Target, a YhdB-like protein from Halolactibacillus: MDSYVLCAMYLFEQNQDGLFILMLRTKDDVLKKRIHQFLDTDKHHPSVIDMSQAFYFCELIDYISFAYRKQVHPPMSEQYEHQ

Starting design, a 94-residue minibinder: GLSEEEFERLKKILIKKYGISPEELEGYKSVESVEDLSKILKVNLVLYFLLKANPNASEEKKEYYRRITKEILEKLKKKDPKKAEFYEKIANKL

Predicted structure:
């Protein structure tokens, strides 16, 4: 399965172990950093999501949707919102 | 988990983060711009994630946001299939 699709699946399944393994294995340094940032917001109380986690969830979703599209449909020019 | 009050507060913050109006979020069926549909899709995905993470959230509310997310995705797919493609691959798992 594609790494960016797999990342999304782990996010929605709340599979933190899957995200951690993907972070270790990926060669995409931006993906690695974004997963790390999201996992670092892991709350001490697992049933609660705070604003920090919601923010990094957004950052991760934004990146993986962008990176997936770039991978499958490479642009003719280089234009980046966050990189 | 998140209380109803906390959920509504987070919704307002996400609206501001992505620069959409509450009217556009609630009235998503009338939104036609690819850019706005993409933003609304992302906000609804985050809200769905928050509900799934909350064991006390109603299954009815979870299903509501799941359905809305799929509806918005179908609108986006008709207008810009390339932007929708990533989300389509994960939609069958929602």
């Amino acid at each position: 399965m594609d790494s960016y699709v797999l990342c999304a699946m782990y996010l929605f399944e709340q599979n933190q172990d899957g995200l951690f393994i993907l972070m270790l294995r990926t060669k995409d340094d931006v993906l690695k950093k974004r997963i790390h940032q999201f996992l670092d917001t892991d709350k001490h109380h697992p049933s609660v999501i705070d604003m920090s986690q919601a923010f990094y969830f957004c950052e991760l979703i934004d990146y993986i949707s962008f990176a997936y599209r770039k991978q499958v449909h490479p642009p003719m020019s280089e234009q980046y919102e966050h990189q | 988990g998140l209380s109803e009050e906390e959920f509504e507060r987070l919704k307002k913050i996400l609206i501001k983060k992505y620069g959409i109006s509450p009217e556009e979020l609630e009235g998503y069926k009338s939104v036609e711009s690819v850019e706005d549909l993409s933003k609304i899709l992302k906000v609804n995905l985050v809200l769905y994630f928050l509900l799934k993470a909350n064991p006390n959230a109603s299954e009815e509310k979870k299903e509501y946001y799941r359905r809305i997310t799929k509806e918005i995705l179908e609108k986006l797919k008709k207008k810009d299939p390339k932007k929708a493609e990533f989300y389509e691959k994960i939609a069958n798992k929602l």

The site was largely helical. On the target it included a hydrophobic stretch from Tyr4 to Phe12, Phe38, a loop bearing Ile49, and a mixed nonpolar and charged surface from Met51 to His73. The binder met it with helices 1, 3 and 5. Every structure and outcome here was computed, and none was measured.

Each candidate carried one or two binder mutations and was compared with the incumbent, the best design up to that point.

## Candidate 1: Lys89Phe

Lys89Phe ranked worse than the starting design. In helix 5, the lysine had rested against the target's Val5 and Tyr68, whereas the mutant could not be placed reliably. Lysine offers a flexible hydrocarbon stem with a water-friendly tip, and a rigid ring may have been a poor substitute.

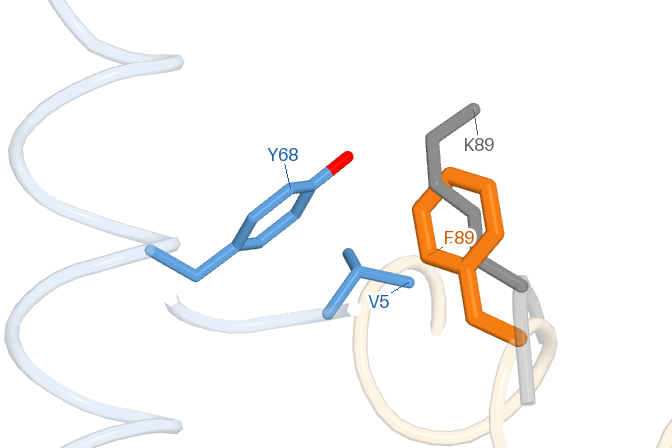
Lys89Phe beside target Val5 and Tyr68, with the old side chain gray, the new one orange and target residues blue. Dashes in these pictures mark polar contacts in a single prediction; the text follows the consensus of the predictions, so the two can differ.

## Candidate 2: Ile13Asp and Leu94Pro

Together, Ile13Asp and Leu94Pro sharply reduced predicted binding. Ile13 in helix 1 had contacted target Met51, and the terminal Leu94 had covered target Phe12. The new complex was uncertain. A charge beside methionine or a shorter side chain beside phenylalanine could each have been costly.

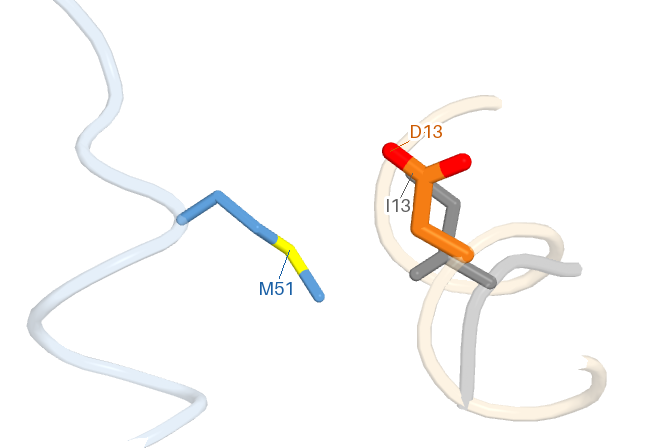
Ile13Asp with target Met51.

## Candidate 3: Ala53Ser and Lys89Pro

The pair Ala53Ser and Lys89Pro gave a predicted loss. Ala53 in helix 3 had touched target Ile49, while Lys89 had lain along target Val5 and Tyr68. No dependable binding mode emerged. Proline tends to disrupt helices and serine adds polarity, but their effects could not be separated.

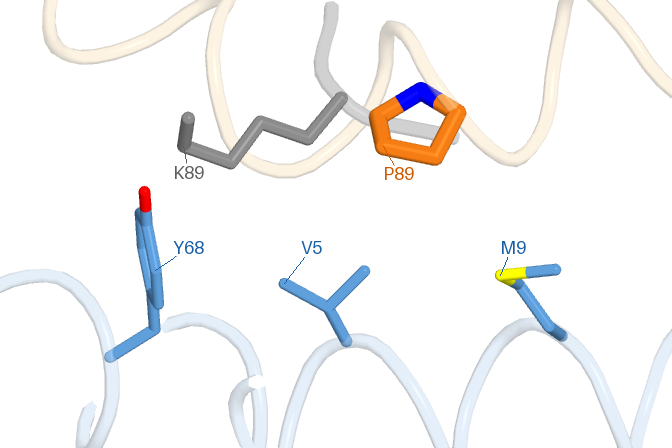
Lys89Pro with target Val5, Met9 and Tyr68.

## Candidate 4: Leu14Tyr and Glu85Ser

Predicted affinity decreased with Leu14Tyr and Glu85Ser. Leu14 in helix 1 had only grazed target Cys58, while Glu85 in helix 5 had hydrogen-bonded to target Tyr68 and His73. The mutant's placement was unresolved. Serine may have been too short for those bonds, or tyrosine too bulky for its space.

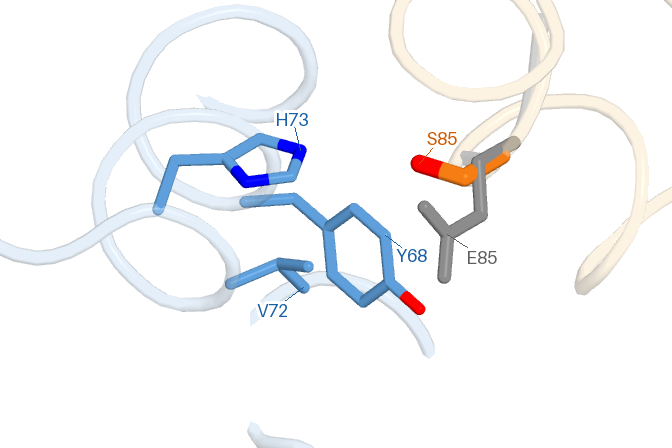
Glu85Ser with target Tyr68, Val72 and His73.

## Candidate 5: Phe86Arg

Phe86Arg ranked far worse. From helix 5, the phenylalanine had nestled among the target's Tyr4, Val5, Ala8, Ile64, Ser65 and Tyr68. The arginine variant had no trustworthy docked structure, plausibly because this mostly nonpolar pocket could not accommodate a charged group.

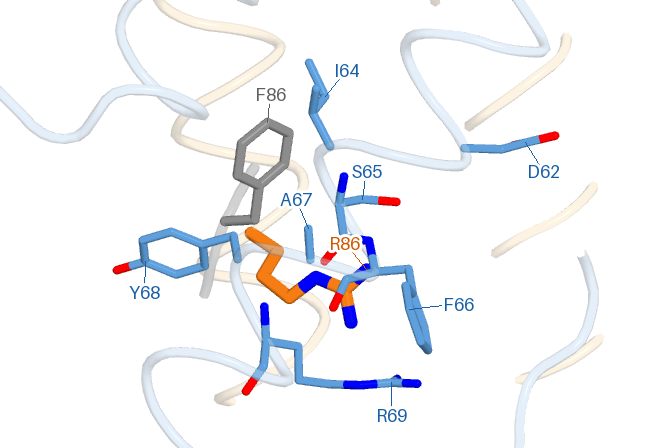
Phe86Arg, laid onto the earlier design's pose, with target Asp62 and Ile64 through Arg69.

## Candidate 6: Lys83Leu

The predicted effect of Lys83Leu was negative. Lys83 in helix 5 had lain against target Arg69, putting two positive charges close together. Leucine removed that pairing, yet the complex could no longer be modelled with confidence. The contacts did not explain the loss.

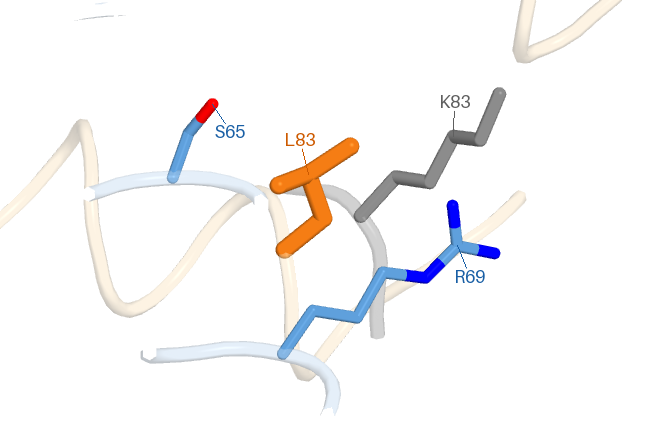
Lys83Leu with target Ser65 and Arg69.

## Candidate 7: Phe86Tyr

Phe86Tyr brought a large predicted loss. It added only a hydroxyl to the ring lodged between target Tyr4, Ala8, Ile64 and their neighbours, but left the binder's position in doubt. Taken with the arginine result, this suggested a pocket with little tolerance for extra length or polarity.

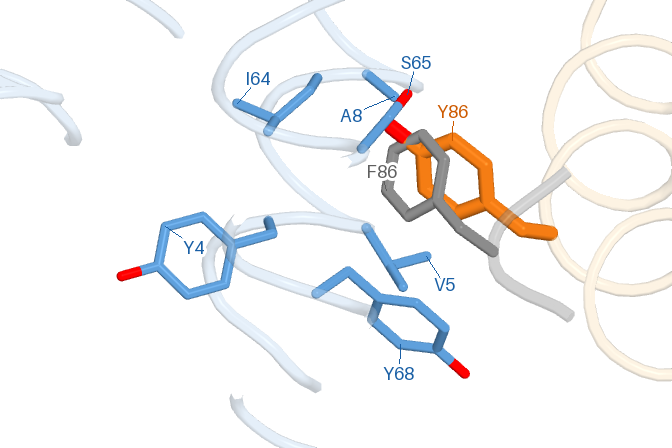
Phe86Tyr with target Tyr4, Val5, Ala8, Ile64, Ser65 and Tyr68.

## Candidate 8: Leu45Phe and Tyr87Arg

Combining Leu45Phe with Tyr87Arg greatly decreased predicted affinity. Leu45 in helix 3 had leaned on target Phe12, and Tyr87 in helix 5 had both touched and hydrogen-bonded to target Ser65. No convincing complex resulted. Crowding by the new ring, loss of the tyrosine's contacts, or both may have been responsible.

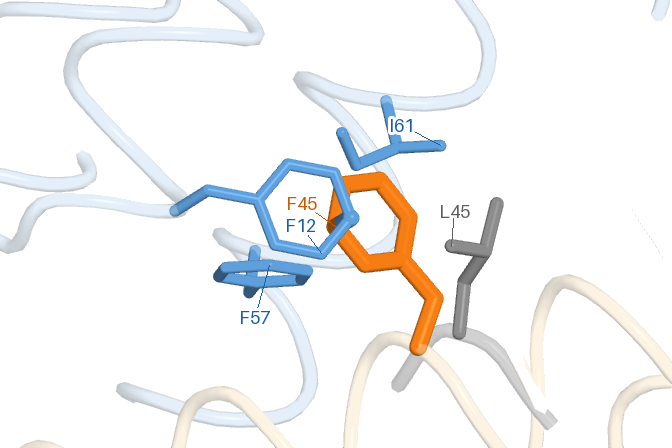
Leu45Phe with target Phe12, Phe57 and Ile61.

## Candidate 9: Val46Gly and Lys93Ile

With Val46Gly and Lys93Ile, predicted binding improved, and this candidate became the incumbent. Val46 in helix 3 had contacted target Phe57 and Cys58, while glycine merely brushed Phe57. In helix 5, Ile93 kept the lysine's contact with target Met9. Elsewhere, binder Ala53, Glu85 and Ile90 each gave up an interaction.

Isoleucine may have suited its nonpolar neighbour better, or glycine may have let the helices settle differently. The contacts alone did not account for the gain, and neither mutation was tested by itself.

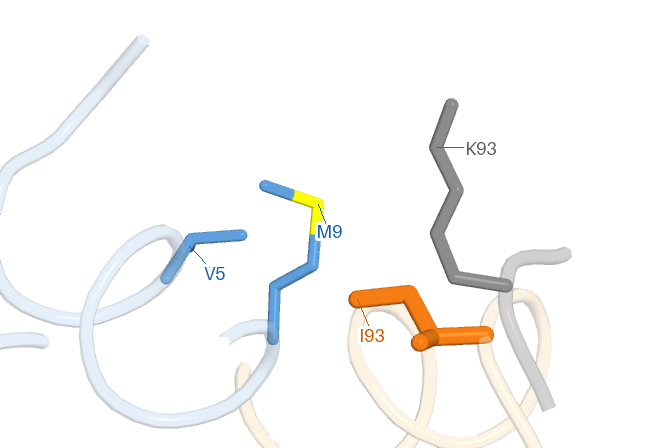
Lys93Ile with target Val5 and Met9.

## Candidate 10: Lys83Glu

Lys83Glu ranked better and was carried forward. In the incumbent, Lys83 had scarcely reached target Arg69, whereas glutamate formed a salt bridge with it. Binder Lys17 also gained a salt bridge to target Asp62, among other shifts, although binder Phe49 lost touch with target Phe12. Because leucine had failed here in the starting design, simply removing the positive charge seemed an incomplete explanation. A side chain compatible with a polar edge may also have mattered.

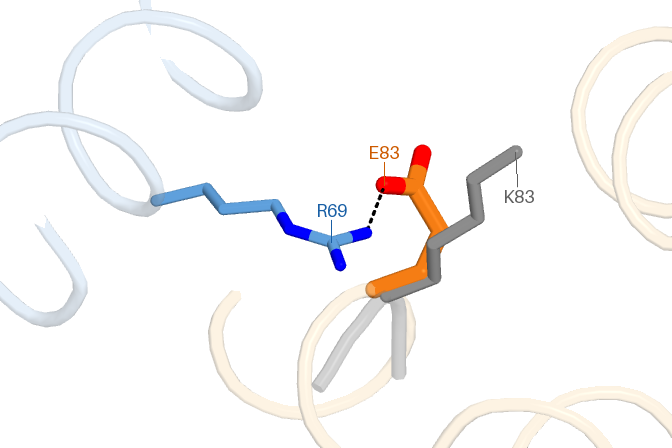
Lys83Glu with target Arg69.

## Candidate 11: Leu50Met

Leu50Met produced a predicted gain and joined the incumbent. In helix 3, leucine had contacted target Ala54, and methionine kept that contact while extending to target Gln53. Binder Phe49 also regained target Phe12. The longer, unbranched side chain probably followed this surface more closely.

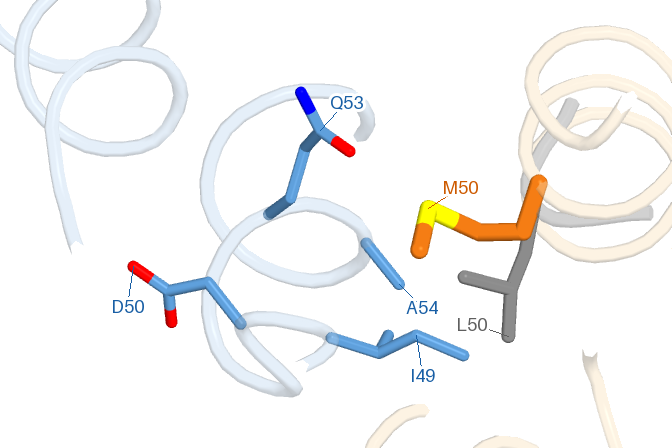
Leu50Met with target Ile49, Asp50, Gln53 and Ala54.

## Candidate 12: Ile93Val

Ile93Val left predicted binding essentially unchanged, so isoleucine stayed. By this stage Ile93 lay against both Met9 and Phe12 of the target, and valine did the same. The extra carbon of isoleucine apparently contributed little.

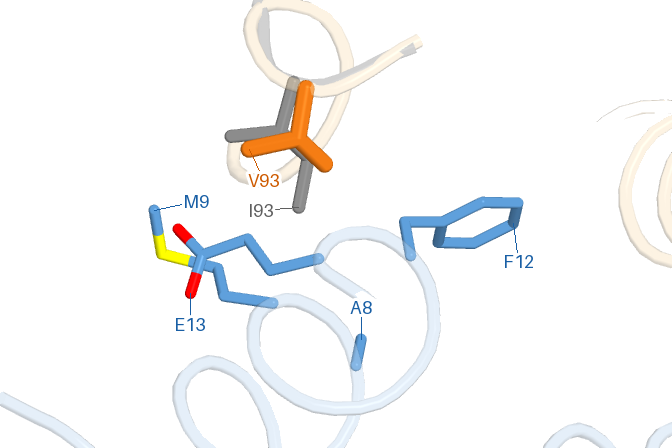
Ile93Val with target Ala8, Met9, Phe12 and Glu13.

## Candidate 13: Phe49Val

After Phe49Val, predicted affinity decreased steeply. The ring had projected from helix 3 to the target's Leu11, Phe12, Phe38, Gln53 and Phe57. Valine retained only Phe12 and Phe57, and binder Tyr48 also lost target Phe12. New contacts from binder Glu6 and Phe86 did not compensate. Valine was probably too small to fill this aromatic pocket.

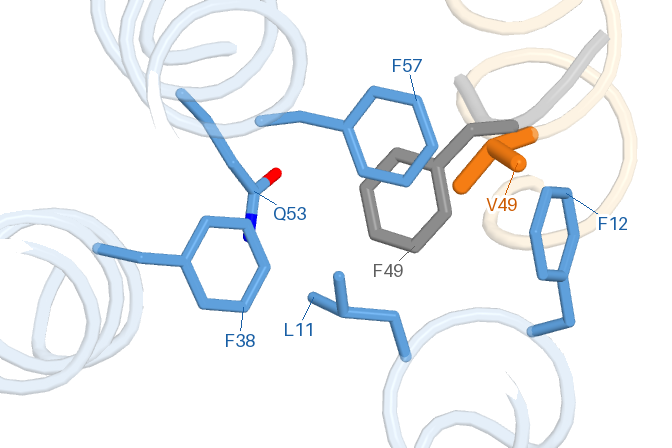
Phe49Val with target Leu11, Phe12, Phe38, Gln53 and Phe57.

## Candidate 14: Glu83Ala

Glu83Ala ranked about level with the incumbent, which kept its glutamate. Alanine gave up the salt bridge and hardly reached target Arg69, while binder Leu45 picked up target Ile61. The bridge therefore appeared dispensable. One reading of all the variants was that this position accepted an acidic or small residue more readily than a positive or bulky hydrophobic one, though leucine had been tested in an earlier design.

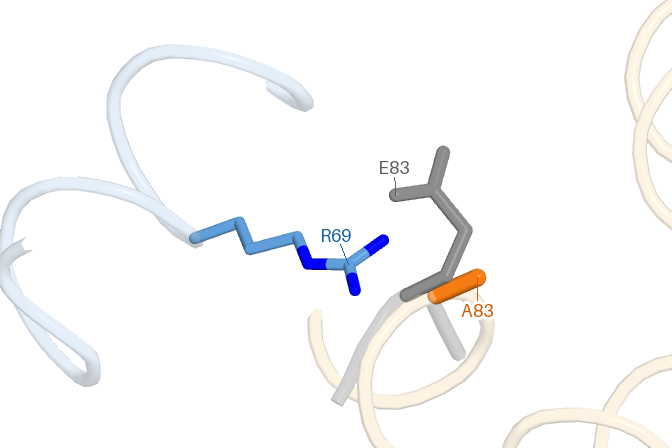
Glu83Ala with target Arg69.

## Candidate 15: Ile93Met

The predicted effect of Ile93Met was neutral, and it was not adopted. Methionine kept the contact with target Met9 and exchanged target Phe12 for Ala8. As with valine, the result suggested a nonpolar patch that was undemanding about shape.

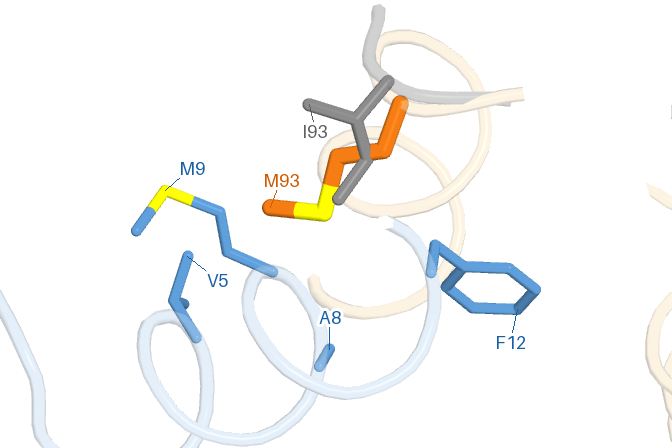
Ile93Met with target Val5, Ala8, Met9 and Phe12.

## Candidate 16: Lys42Tyr

Lys42Tyr reduced predicted binding. The lysine in helix 3 had formed a salt bridge with target Asp62, which tyrosine replaced with packing against target Cys58, Ile61 and Asp62. Contacts around helix 1 also rearranged, with binder Ile13 losing target Met51. The added packing apparently did not make up for the lost charge pair and these shifts.

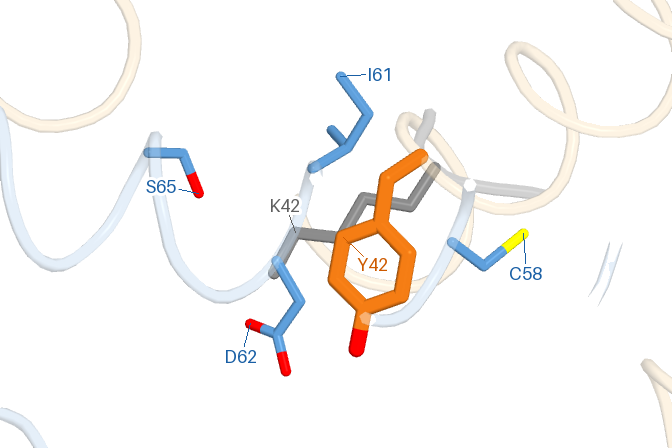
Lys42Tyr with target Cys58, Ile61, Asp62 and Ser65.

## The final design

The overall best was candidate 11, carrying Val46Gly, Leu50Met, Lys83Glu and Lys93Ile. It ranked far better than the start, and its interface was predicted with confidence.

Final sequence: GLSEEEFERLKKILIKKYGISPEELEGYKSVESVEDLSKILKVNLGLYFMLKANPNASEEKKEYYRRITKEILEKLKKKDPKEAEFYEKIANIL

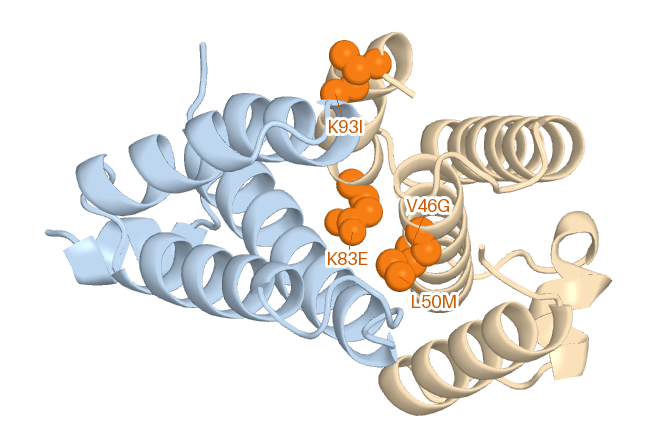
The whole final complex, with the target pale blue, the binder pale orange and side chains that differ from the start as orange spheres.

## What this target wants

The predictions favored two phenylalanine anchors on the binder: Phe49 in the pocket lined by target Leu11, Phe12, Phe38 and Phe57, and Phe86 among target Tyr4, Val5, Ile64 and Tyr68. Around them, they favored methionine at binder position 50, against target Gln53 and Ala54. At position 93, beside target Met9, isoleucine, valine and methionine served about equally. Glycine at 46 was compatible with a gain, though its own contribution was unknown.

At the polar margins, the models preferred Lys42 opposite target Asp62, Lys89 along target Val5 and Tyr68, and glutamate or alanine at 83 near target Arg69. The final interface also retained hydrophobic contacts from binder Ile13, Leu45 and Leu94 and hydrogen bonds from Glu85 and Tyr87. These had been changed only in paired mutations, so their individual importance remained uncertain.

The changes to avoid, according to the predictions, were shrinking the anchor at 49, adding a hydroxyl or charge at 86, placing leucine at 83, and exchanging the lysine at 42 or 89 for an aromatic ring.